# Recognition of a CDGSH-type zinc-finger protein by an antibody Fv

The target is a CDGSH-type zinc-finger protein from Mucilaginibacter.

Target sequence: MEKTRLTINNNGSVKVDGDFEIVDAQGNVYGLQGRTVLSICRCGLSANKPFCDGSHKGHFEHDAIAFDLPPKKV

Starting Fv, with VH and VL each numbered sequentially: VH: DVQLQESGPSLVKPSQTLSLTCSVTGDSVTRDAWSWIRKFPGNRLEYMGYVSVKGGTLYNPSLKSRISITRDTSKNQYYLDLNSVTTEDTATYYCANILLDYWGQGTLVTVSA VL: DIVLTQSPATLSVTPGNSVSLSCRASQSVTDEFHWYQQKSHESPRLLIKYADTRASGIPSRFRGRGRGTRFRLSINSVETEDFGMYFCQQSDSDVYTFGGGTKLEIK

Predicted starting complex, target first:
């Protein structure tokens, strides 16, 4: 089984592609209406939070280059 | 109501720089991001890039070494410079906002010796 | 790049009949998928944004649907002002791309 893929777009959203559930802080499930690909907002400007509505375009700048997190402390 | 109008030369010689101006009315050029798009003969559309709210740019990689998009906030204008043009750059050029719901009328630029 | 393939290239229809235009993406895309109309000597006009939402002032006979890699634009009861070019466009990736267009013409 392939992993659900999260892609961090430059100047943009997190694209989520796969089999997943999204819940709020109380554990209630967001209705995805059959979507297996969607975008999570990183810009804070969406009128449809947590989902992207295009508001980041031209307003949010990030050059997303993958890196390794530091080792976890023991 | 946002309105956009392209201006610039209609004829450019090969190897020269194609320079176009988009005049923006009804909004400040600093309140949105602004795009250039071109339509080739044969109805192919190509997104060229944008200048962001903060003045940063994003360019189509196919044009990256040749394209520059800038703005002048005092004139409420933004600009396209395309270097080293060939006849393959003959197209109708449009300015538009980032969401592509407001477009200029377009200006035909012919690249010919 | 995300390649958008529109079909058919040309669609002939008698006014009053309904049509459906197809656009296929080379990889799965989000709802950031849009449809434009362009008539002769005019700029493109946004018809459908975010796959299924009509832009302001667009008649209800235009309907968008689809997700992932397959998107369609339907026009119910085509009117004479509907003839022209139709383009799909994605804004899912950093570099926006357009389909090659479908020409809607009178049969």
């Amino acid at each position: 089984m392939e992993k659900t893929r999260l892609t961090i777009n430059n100047n943009g959203s997190v694209k989520v592609d796969g089999d997943f559930e999204i819940v709020d802080a109380q554990g209630n499930v967001y209705g995805l209406q059959g979507r297996t690909v969607l975008s999570i907002c990183r810009c804070g400007l969406s009128a449809n939070k947590p989902f992207c509505d295009g508001s980041h375009k031209g307003h949010f700048e990030h050059d997303a280059i993958a890196f390794d997190l530091p080792p976890k402390k023991v | 109501d946002v309105q956009l109008q392209e201006s610039g030369p209609s004829l450019v010689k090969p190897s020269q720089t194609l320079s176009l101006t988009c005049s923006v009315t009804g909004d400040s050029v600093t309140r949105d991001a602004w795009s250039w798009i071109r339509k080739f003969p044969g109805n192919r559309l190509e997104y060229m890039g944008y200048v962001s709210v903060k003045g940063g740019t994003l360019y189509n990689p196919s044009l990256k070494s040749r394209i520059s998009i800038t703005r002048d906030t005092s004139k409420n204008q933004y600009y396209l410079d395309l270097n080293s043009v060939t006849t393959e750059d003959t197209a109708t050029y449009y300015c538009a906002n980032i969401l592509l719901d407001y477009w200029g009328q377009g200006t035909l630029v012919t690249v010919s010796a | 790049d995300i390649v958008l393939t529109q079909s058919p290239a040309t669609l002939s229809v008698t006014p009053g009949n309904s049509v459906s235009l197809s656009c296929r993406a080379s990889q799965s895309v989000t709802d950031e998928f849009h449809w434009y109309q362009q008539k002769s000597h005019e700029s493109p006009r946004l018809l459908i944004k975010y796959a299924d939402t009509r832009a302001s002032g667009i008649p209800s006979r235009f309907r968008g649907r689809g997700r992932g890699t397959r998107f369609r634009l339907s026009i119910n009861s085509v009117e004479t002002e509907d003839f022209g070019m139709y383009f799909c466009q994605q804004s899912d990736s950093d570099v926006y791309t357009f389909g090659g267009g479908t020409k809607l013409e009178i049969k």

Nothing here is measured experimentally: structures and binding effects alike are computational predictions.

## VL position 30 and the surrounding loops

Once the first mutant, VH A33G with VL T30S, is considered, binding is expected to decrease relative to the starting design, which remains the incumbent. Each change removes a methyl group, from CDR-H1 and CDR-L1 respectively. Neither design can be placed reliably on the target, so contacts offer no explanation.

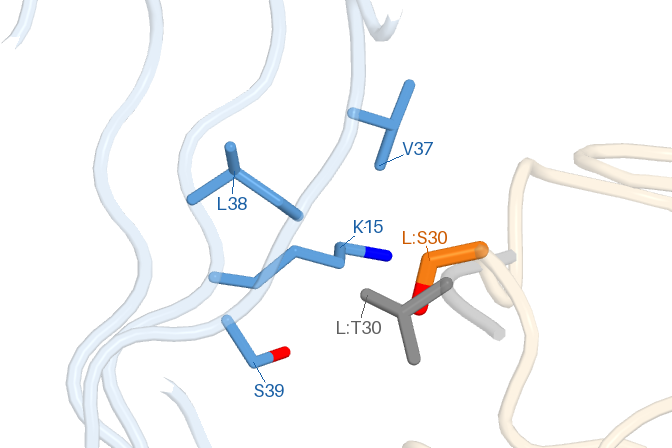
VL T30S with target K15, V37, L38 and S39, showing the old side chain in gray, the new in orange and the target in blue. Only one of the repeated predictions is pictured each time, with dashes for its possible hydrogen bonds; the discussion ignores those that don't recur across predictions.

If VH V53I and VL T30V go ahead, the incumbent is predicted to remain the better binder. Isoleucine enlarges a CDR-H2 side chain, while valine keeps threonine's branched shape without its hydroxyl. The added hydrophobicity brings no defined binding mode.

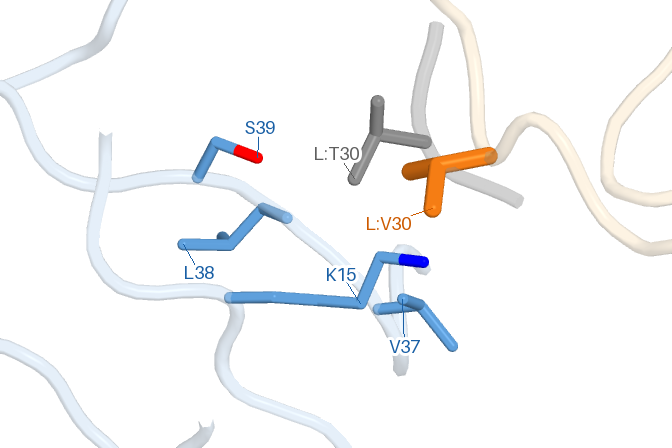
VL T30V with target K15, V37, L38 and S39.

The predicted effect on affinity of VL T30V with VL S91K is detrimental. The valine now accompanies a positive charge in CDR-L3, and the complex is still too uncertain to interpret.

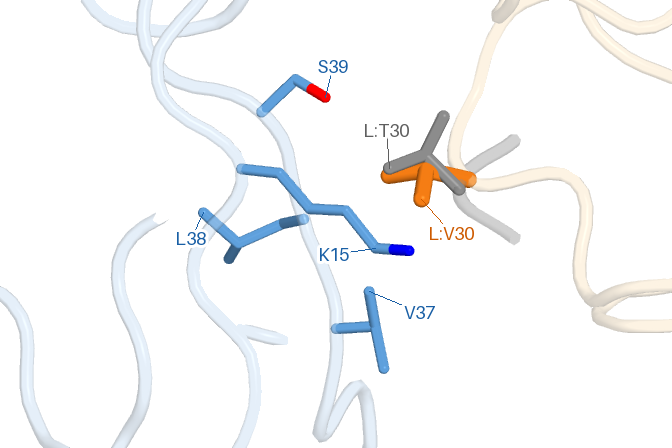
VL T30V alongside target K15, V37, L38 and S39.

In the mutant combining VH V53A, VH K54R and VL T30D, modelled recognition is poorer. Trimming a side chain, exchanging basic residues and adding an acid again leaves the orientation unresolved. None of the changes so far is kept.

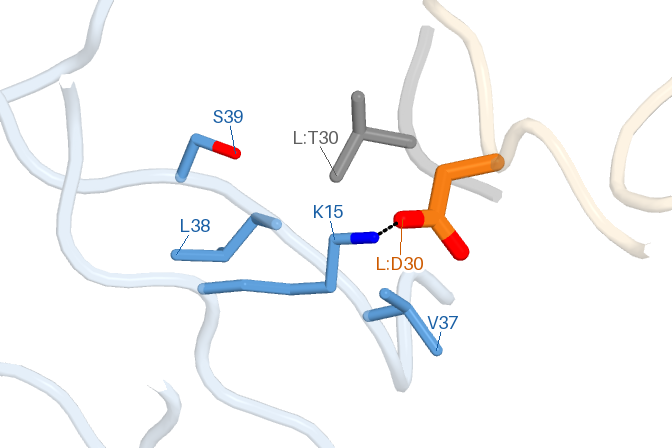
VL T30D with target K15, V37, L38 and S39.

## CDR-L1 and CDR-H2

Once VH L58Y, VL S28R and VL S93N are introduced, binding is expected to increase, and this mutant becomes the incumbent. A defined complex now emerges. VL R28 forms a salt bridge with target D17, lies against D17 and V37, and makes a hydrogen bond to T36 and a backbone hydrogen bond to K15. VH Y58 has no stable partner, and VL N93 only grazes target N9. Arginine, with its reach and charge, is the likeliest contributor, although its effect is not isolated.

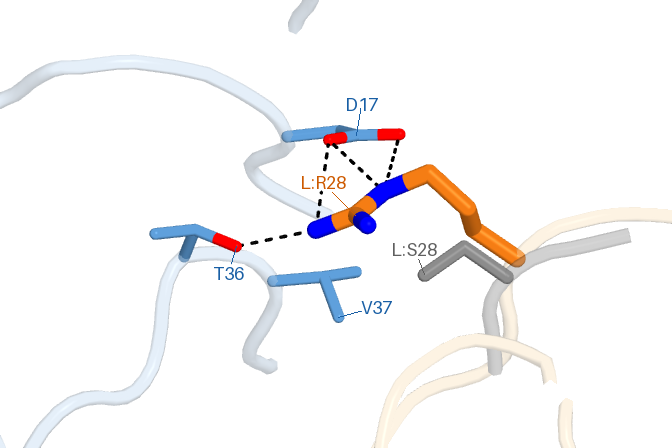
VL S28R with target D17, T36 and V37.

If VH V53Y, VH L99M and VL N93T go ahead, the incumbent is predicted to bind better and is retained. VH V53 rests on target G58 and H59, with a hydrogen bond between its backbone and that of G58. Tyrosine keeps the packing but trades that bond for one to H59, possibly a poor exchange. VH M99 meets target K57 more fully than leucine does, while VL T93 still only brushes target N9.

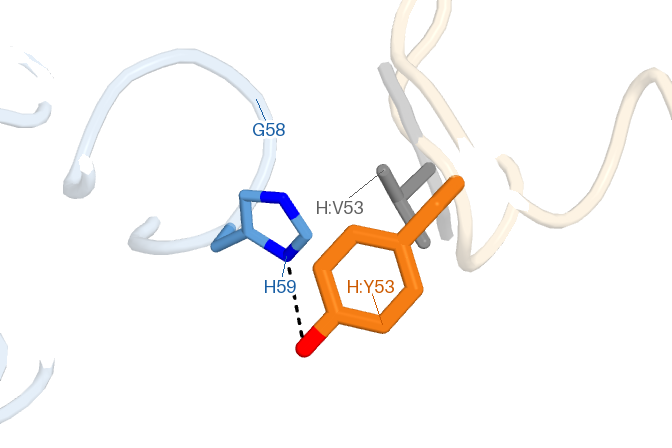
VH V53Y with target G58 and H59.

The computed effect on affinity of VL E32D with VL A51L is beneficial, and both are carried forward. The shorter acid preserves the salt bridge to target K57, whereas VL position 51 has no lasting contact before or after. VL R67 leaves target G34, and VL S91 loses a backbone hydrogen bond to K57. These contacts do not account for the gain.

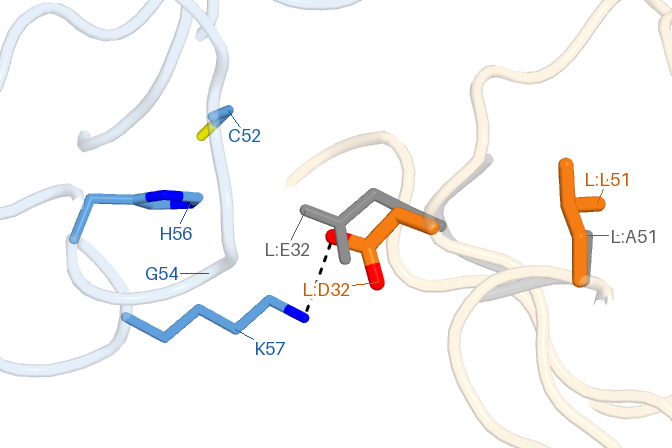
VL E32D and VL A51L with target C52, G54, H56 and K57.

In the VH S52I, VL D31G mutant, predicted recognition is far poorer, and no reliable complex remains. In the incumbent, VH S52 sits against target G58 and hydrogen-bonds to E61, while VL D31 forms a salt bridge with target R35. Isoleucine has no hydroxyl and glycine no charge, so either loss could be responsible.

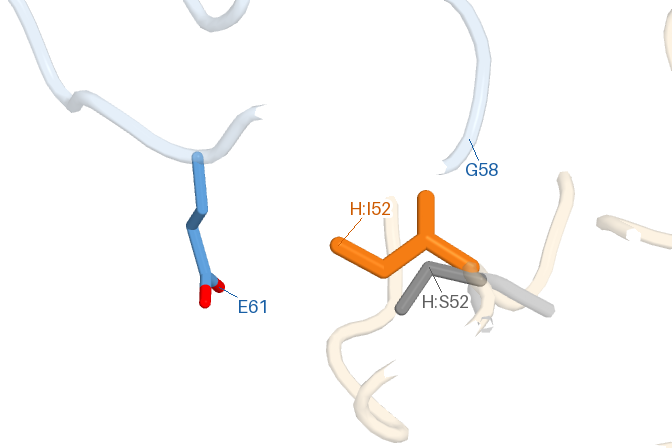
VH S52I with target G58 and E61.

Once VH Y58R and VL Y50D are made, binding is expected to stay about level, so the incumbent stands. Arginine skims target N11 from a previously unengaged position. Aspartate gives up the tyrosine's packing on target D53 and its hydrogen bond to that backbone. Elsewhere, VL T30 gains target V37 and VL R28 loses its bond to the T36 backbone. The VL Y50 contact appears either dispensable or compensated.

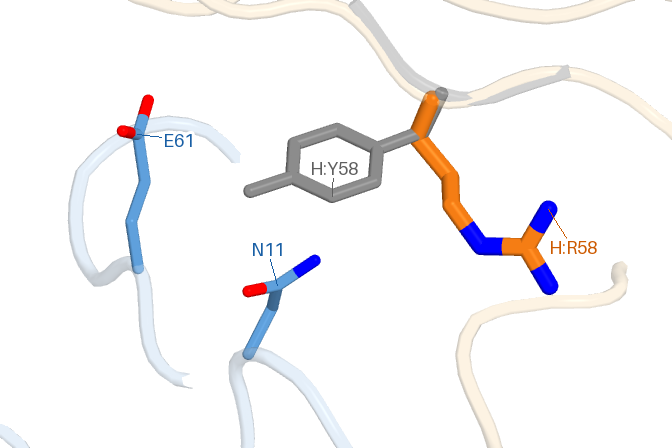
VH Y58R with target N11 and E61.

If VH S52T and VH G56S go ahead, the incumbent is predicted to be outperformed, and the mutant replaces it. Threonine retains serine's contact with target G58 and hydrogen bond to E61, and adds packing against E61. VH S56 hydrogen-bonds to E61, which glycine scarcely reaches, and VH Y58 now does so too, although VH V53 loses its packing on G58. Surrounding the carboxylate with hydroxyl donors plausibly explains the pair's benefit.

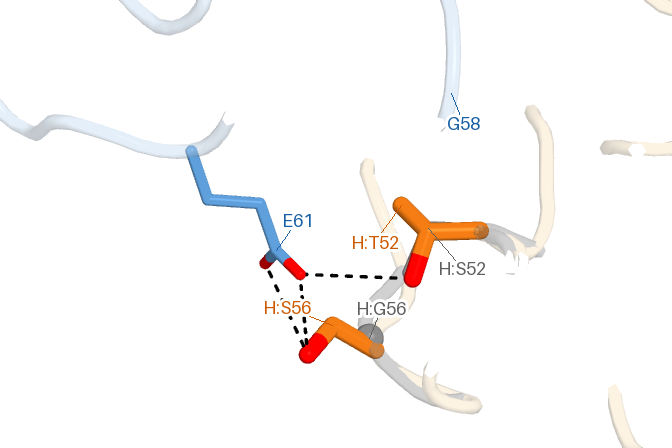
VH S52T and VH G56S with target G58 and E61.

The expected effect on affinity of VL R28K with VL D32G is strongly detrimental, and the binding mode becomes uncertain. Glycine cannot keep the salt bridge to target K57. Lysine conserves charge but lacks the branched guanidinium group that may let arginine engage target D17 and T36 together. The two costs cannot be separated, and neither change is kept.

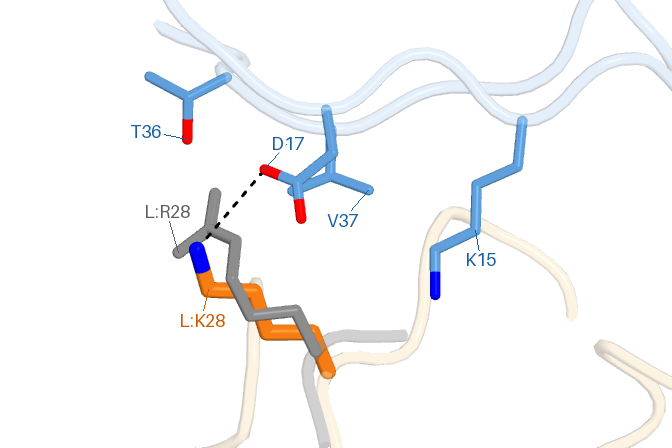
VL R28K with target K15, D17, T36 and V37.

## CDR-H3 and the residues around target E61

In the VH T57A, VH L99K mutant, modelled recognition is better, making it the incumbent. VH position 57 has no consistent contact in either form. Leucine at VH 99 grazes target G54 and K57, and lysine grazes only G54. VH V53 regains its packing on target G58, which hints at an indirect effect, but the changed residues' own contacts do not explain the result.

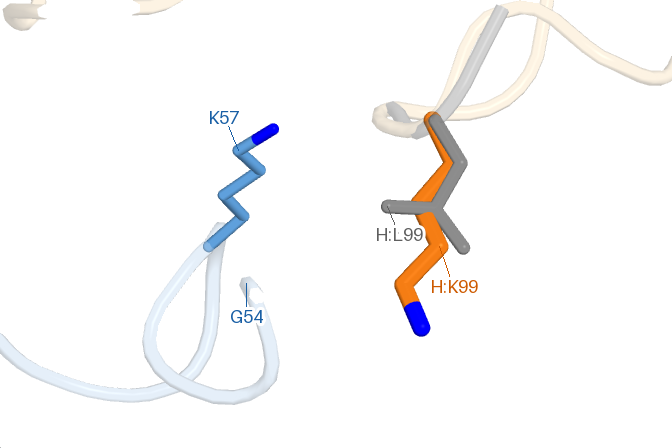
VH L99K with target G54 and K57.

Once VH Y58K and VL T30E are introduced, binding is expected to fall sharply, and both are discarded. Lysine makes a salt bridge to target E61 but gives up tyrosine's packing on N11. Glutamate hydrogen-bonds to target S39 but abandons threonine's fit against K15 and L38. Despite some new packing elsewhere, hydrogen bonds from VH Y50 to target N11 and VL D92 to target N9 disappear. The new polar contacts apparently do not repay the disruption.

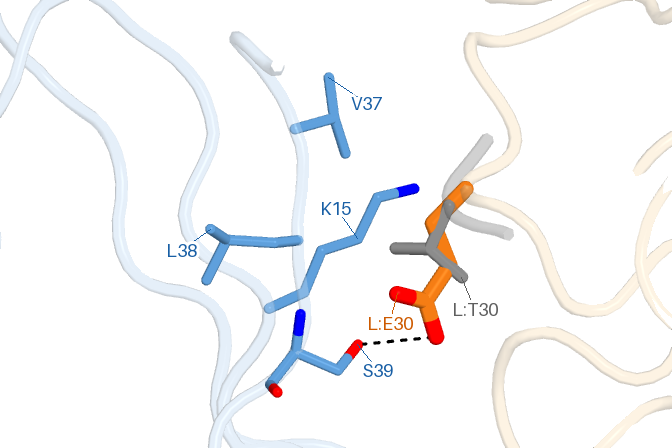
VL T30E with target K15, V37, L38 and S39.

If VH Y50M and VL R28Y go ahead, the incumbent is predicted to remain much the better binder. Methionine loses the hydrogen bond to target N11 and hardly reaches G58. Tyrosine reduces arginine's network with target K15, D17, T36 and V37 to a hydrogen bond with D17. VH K99 and VL D31 find new partners, but VH T52 and VH S56 lose contacts with target E61, suggesting that the disturbance spreads.

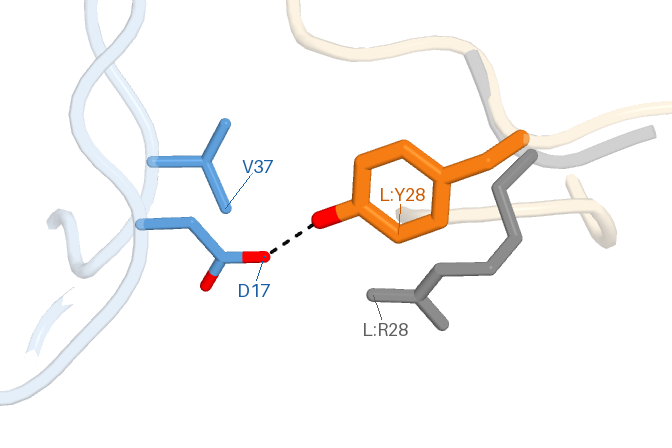
VL R28Y with target D17 and V37, the old binder superimposed on the new pose.

The predicted effect on affinity of VH T52Y with VH I98E is severely detrimental, so the incumbent stays. Tyrosine spreads across target G58, H59 and E61 without threonine's hydrogen bond to E61. Glutamate lies against target K57, as isoleucine does, but forms no salt bridge. Packing is redistributed, with VH A33 and VH V53 leaving G58, and VH Y50 loses its bond to target N11. The new ring may be too bulky for this site.

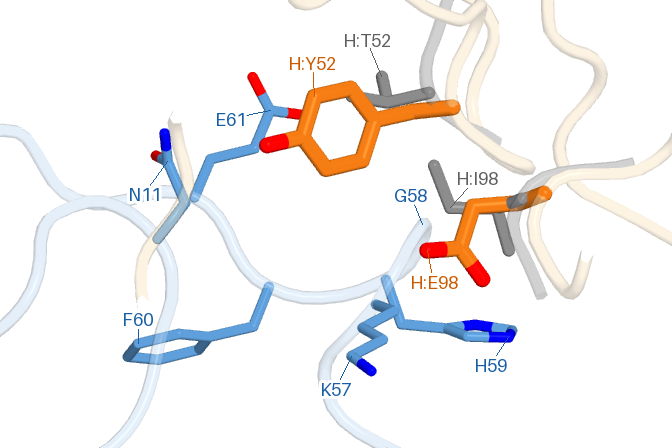
VH T52Y and VH I98E with target N11, K57, G58, H59, F60 and E61.

## The aspartates of CDR-L1 and CDR-L3

In the VL D31V, VL D92Q mutant, computed recognition is much poorer, with no dependable placement on the target. In the incumbent, VL D31 pairs with target R35, while VL D92 forms a salt bridge with target K15 and a backbone hydrogen bond to N9. Neutral side chains cannot supply either ion pair, the probable reason for the loss.

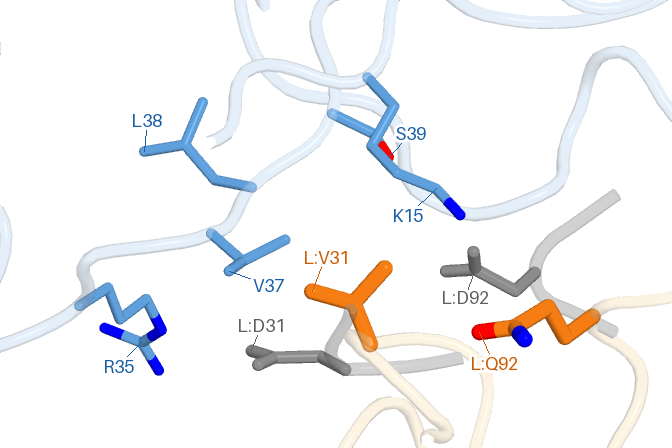
VL D31V and VL D92Q with target K15, R35, V37, L38 and S39.

Once VH T52N, VL D92K and VL D94S are combined, binding is expected to drop far below the incumbent's, and the complex is again unresolved. Lysine puts a like charge where aspartate pairs with target K15. Repulsion is plausible, but the other changes replace hydrogen-bond partners of target E61 and N11 and may share the blame.

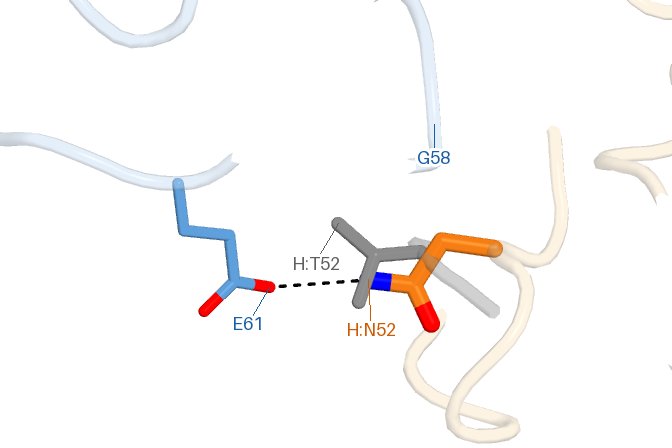
VH T52N with target G58 and E61.

If VL D31W and VL D94T go ahead, the incumbent is predicted to be the better binder by a wide margin. Tryptophan exchanges the salt bridge to target R35 for packing on L38, S39 and C52, and threonine loses the hydrogen bond to target N11. The Fv shifts, picking up other contacts while VH Y50 loses its bond to N11 and VH T52 and VH S56 lose contacts with target E61. The extra hydrophobic contact seems a poor substitute for this polar network.

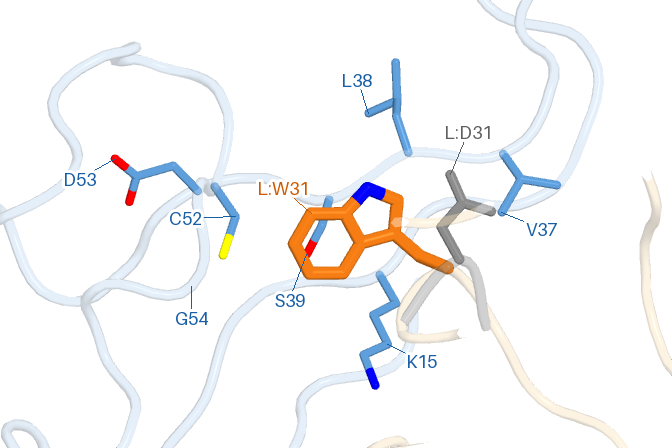
VL D31W with target K15, V37, L38, S39, C52, D53 and G54, the old binder superimposed on the new pose.

## The interface as a whole

The best design is the incumbent established by VH T57A and VH L99K. It also carries VH S52T, G56S and L58Y, and VL S28R, E32D, A51L and S93N. It is predicted to bind far better than the starting Fv, with moderate confidence in the modelled interface.

Final design: VH: DVQLQESGPSLVKPSQTLSLTCSVTGDSVTRDAWSWIRKFPGNRLEYMGYVTVKGSAYYNPSLKSRISITRDTSKNQYYLDLNSVTTEDTATYYCANIKLDYWGQGTLVTVSA VL: DIVLTQSPATLSVTPGNSVSLSCRASQRVTDDFHWYQQKSHESPRLLIKYLDTRASGIPSRFRGRGRGTRFRLSINSVETEDFGMYFCQQSDNDVYTFGGGTKLEIK

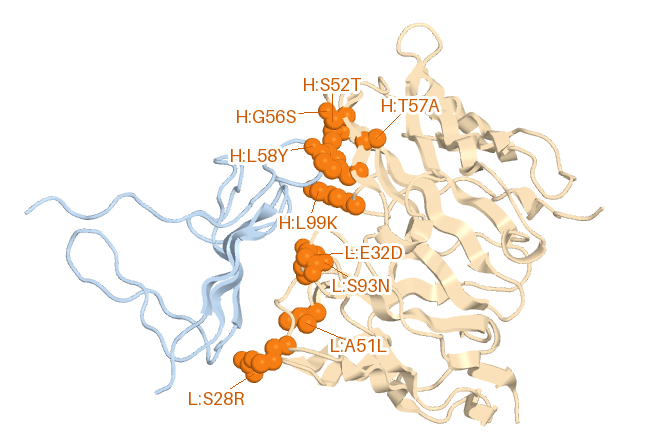
The whole final complex, with the target in pale blue, the binder in pale orange and side chains that differ from the start as orange spheres.

On VL, the predictions favor matched charges: arginine at 28 for target D17, and aspartates at 31, 32 and 92 for target R35, K57 and K15 respectively. They also favor keeping VL T30 against target K15 and L38, and VL D94 as a hydrogen-bond partner for target N11.

On VH, they favor hydroxyl groups around target E61, from a compact threonine at 52, serine at 56 and tyrosine at 58. VH Y50 hydrogen-bonds to target N11, the small VH A33 and V53 fit against target G58, and VH I98 lies along target K57.

The predictions disfavor neutralizing or reversing the VL acids at the interface, replacing VL R28 even with lysine, enlarging VH 52 or 53 beyond threonine and valine, and gaining a local contact at the expense of the wider hydrogen-bond network. Because every mutant combines changes, each of these preferences at a single position remains an inference.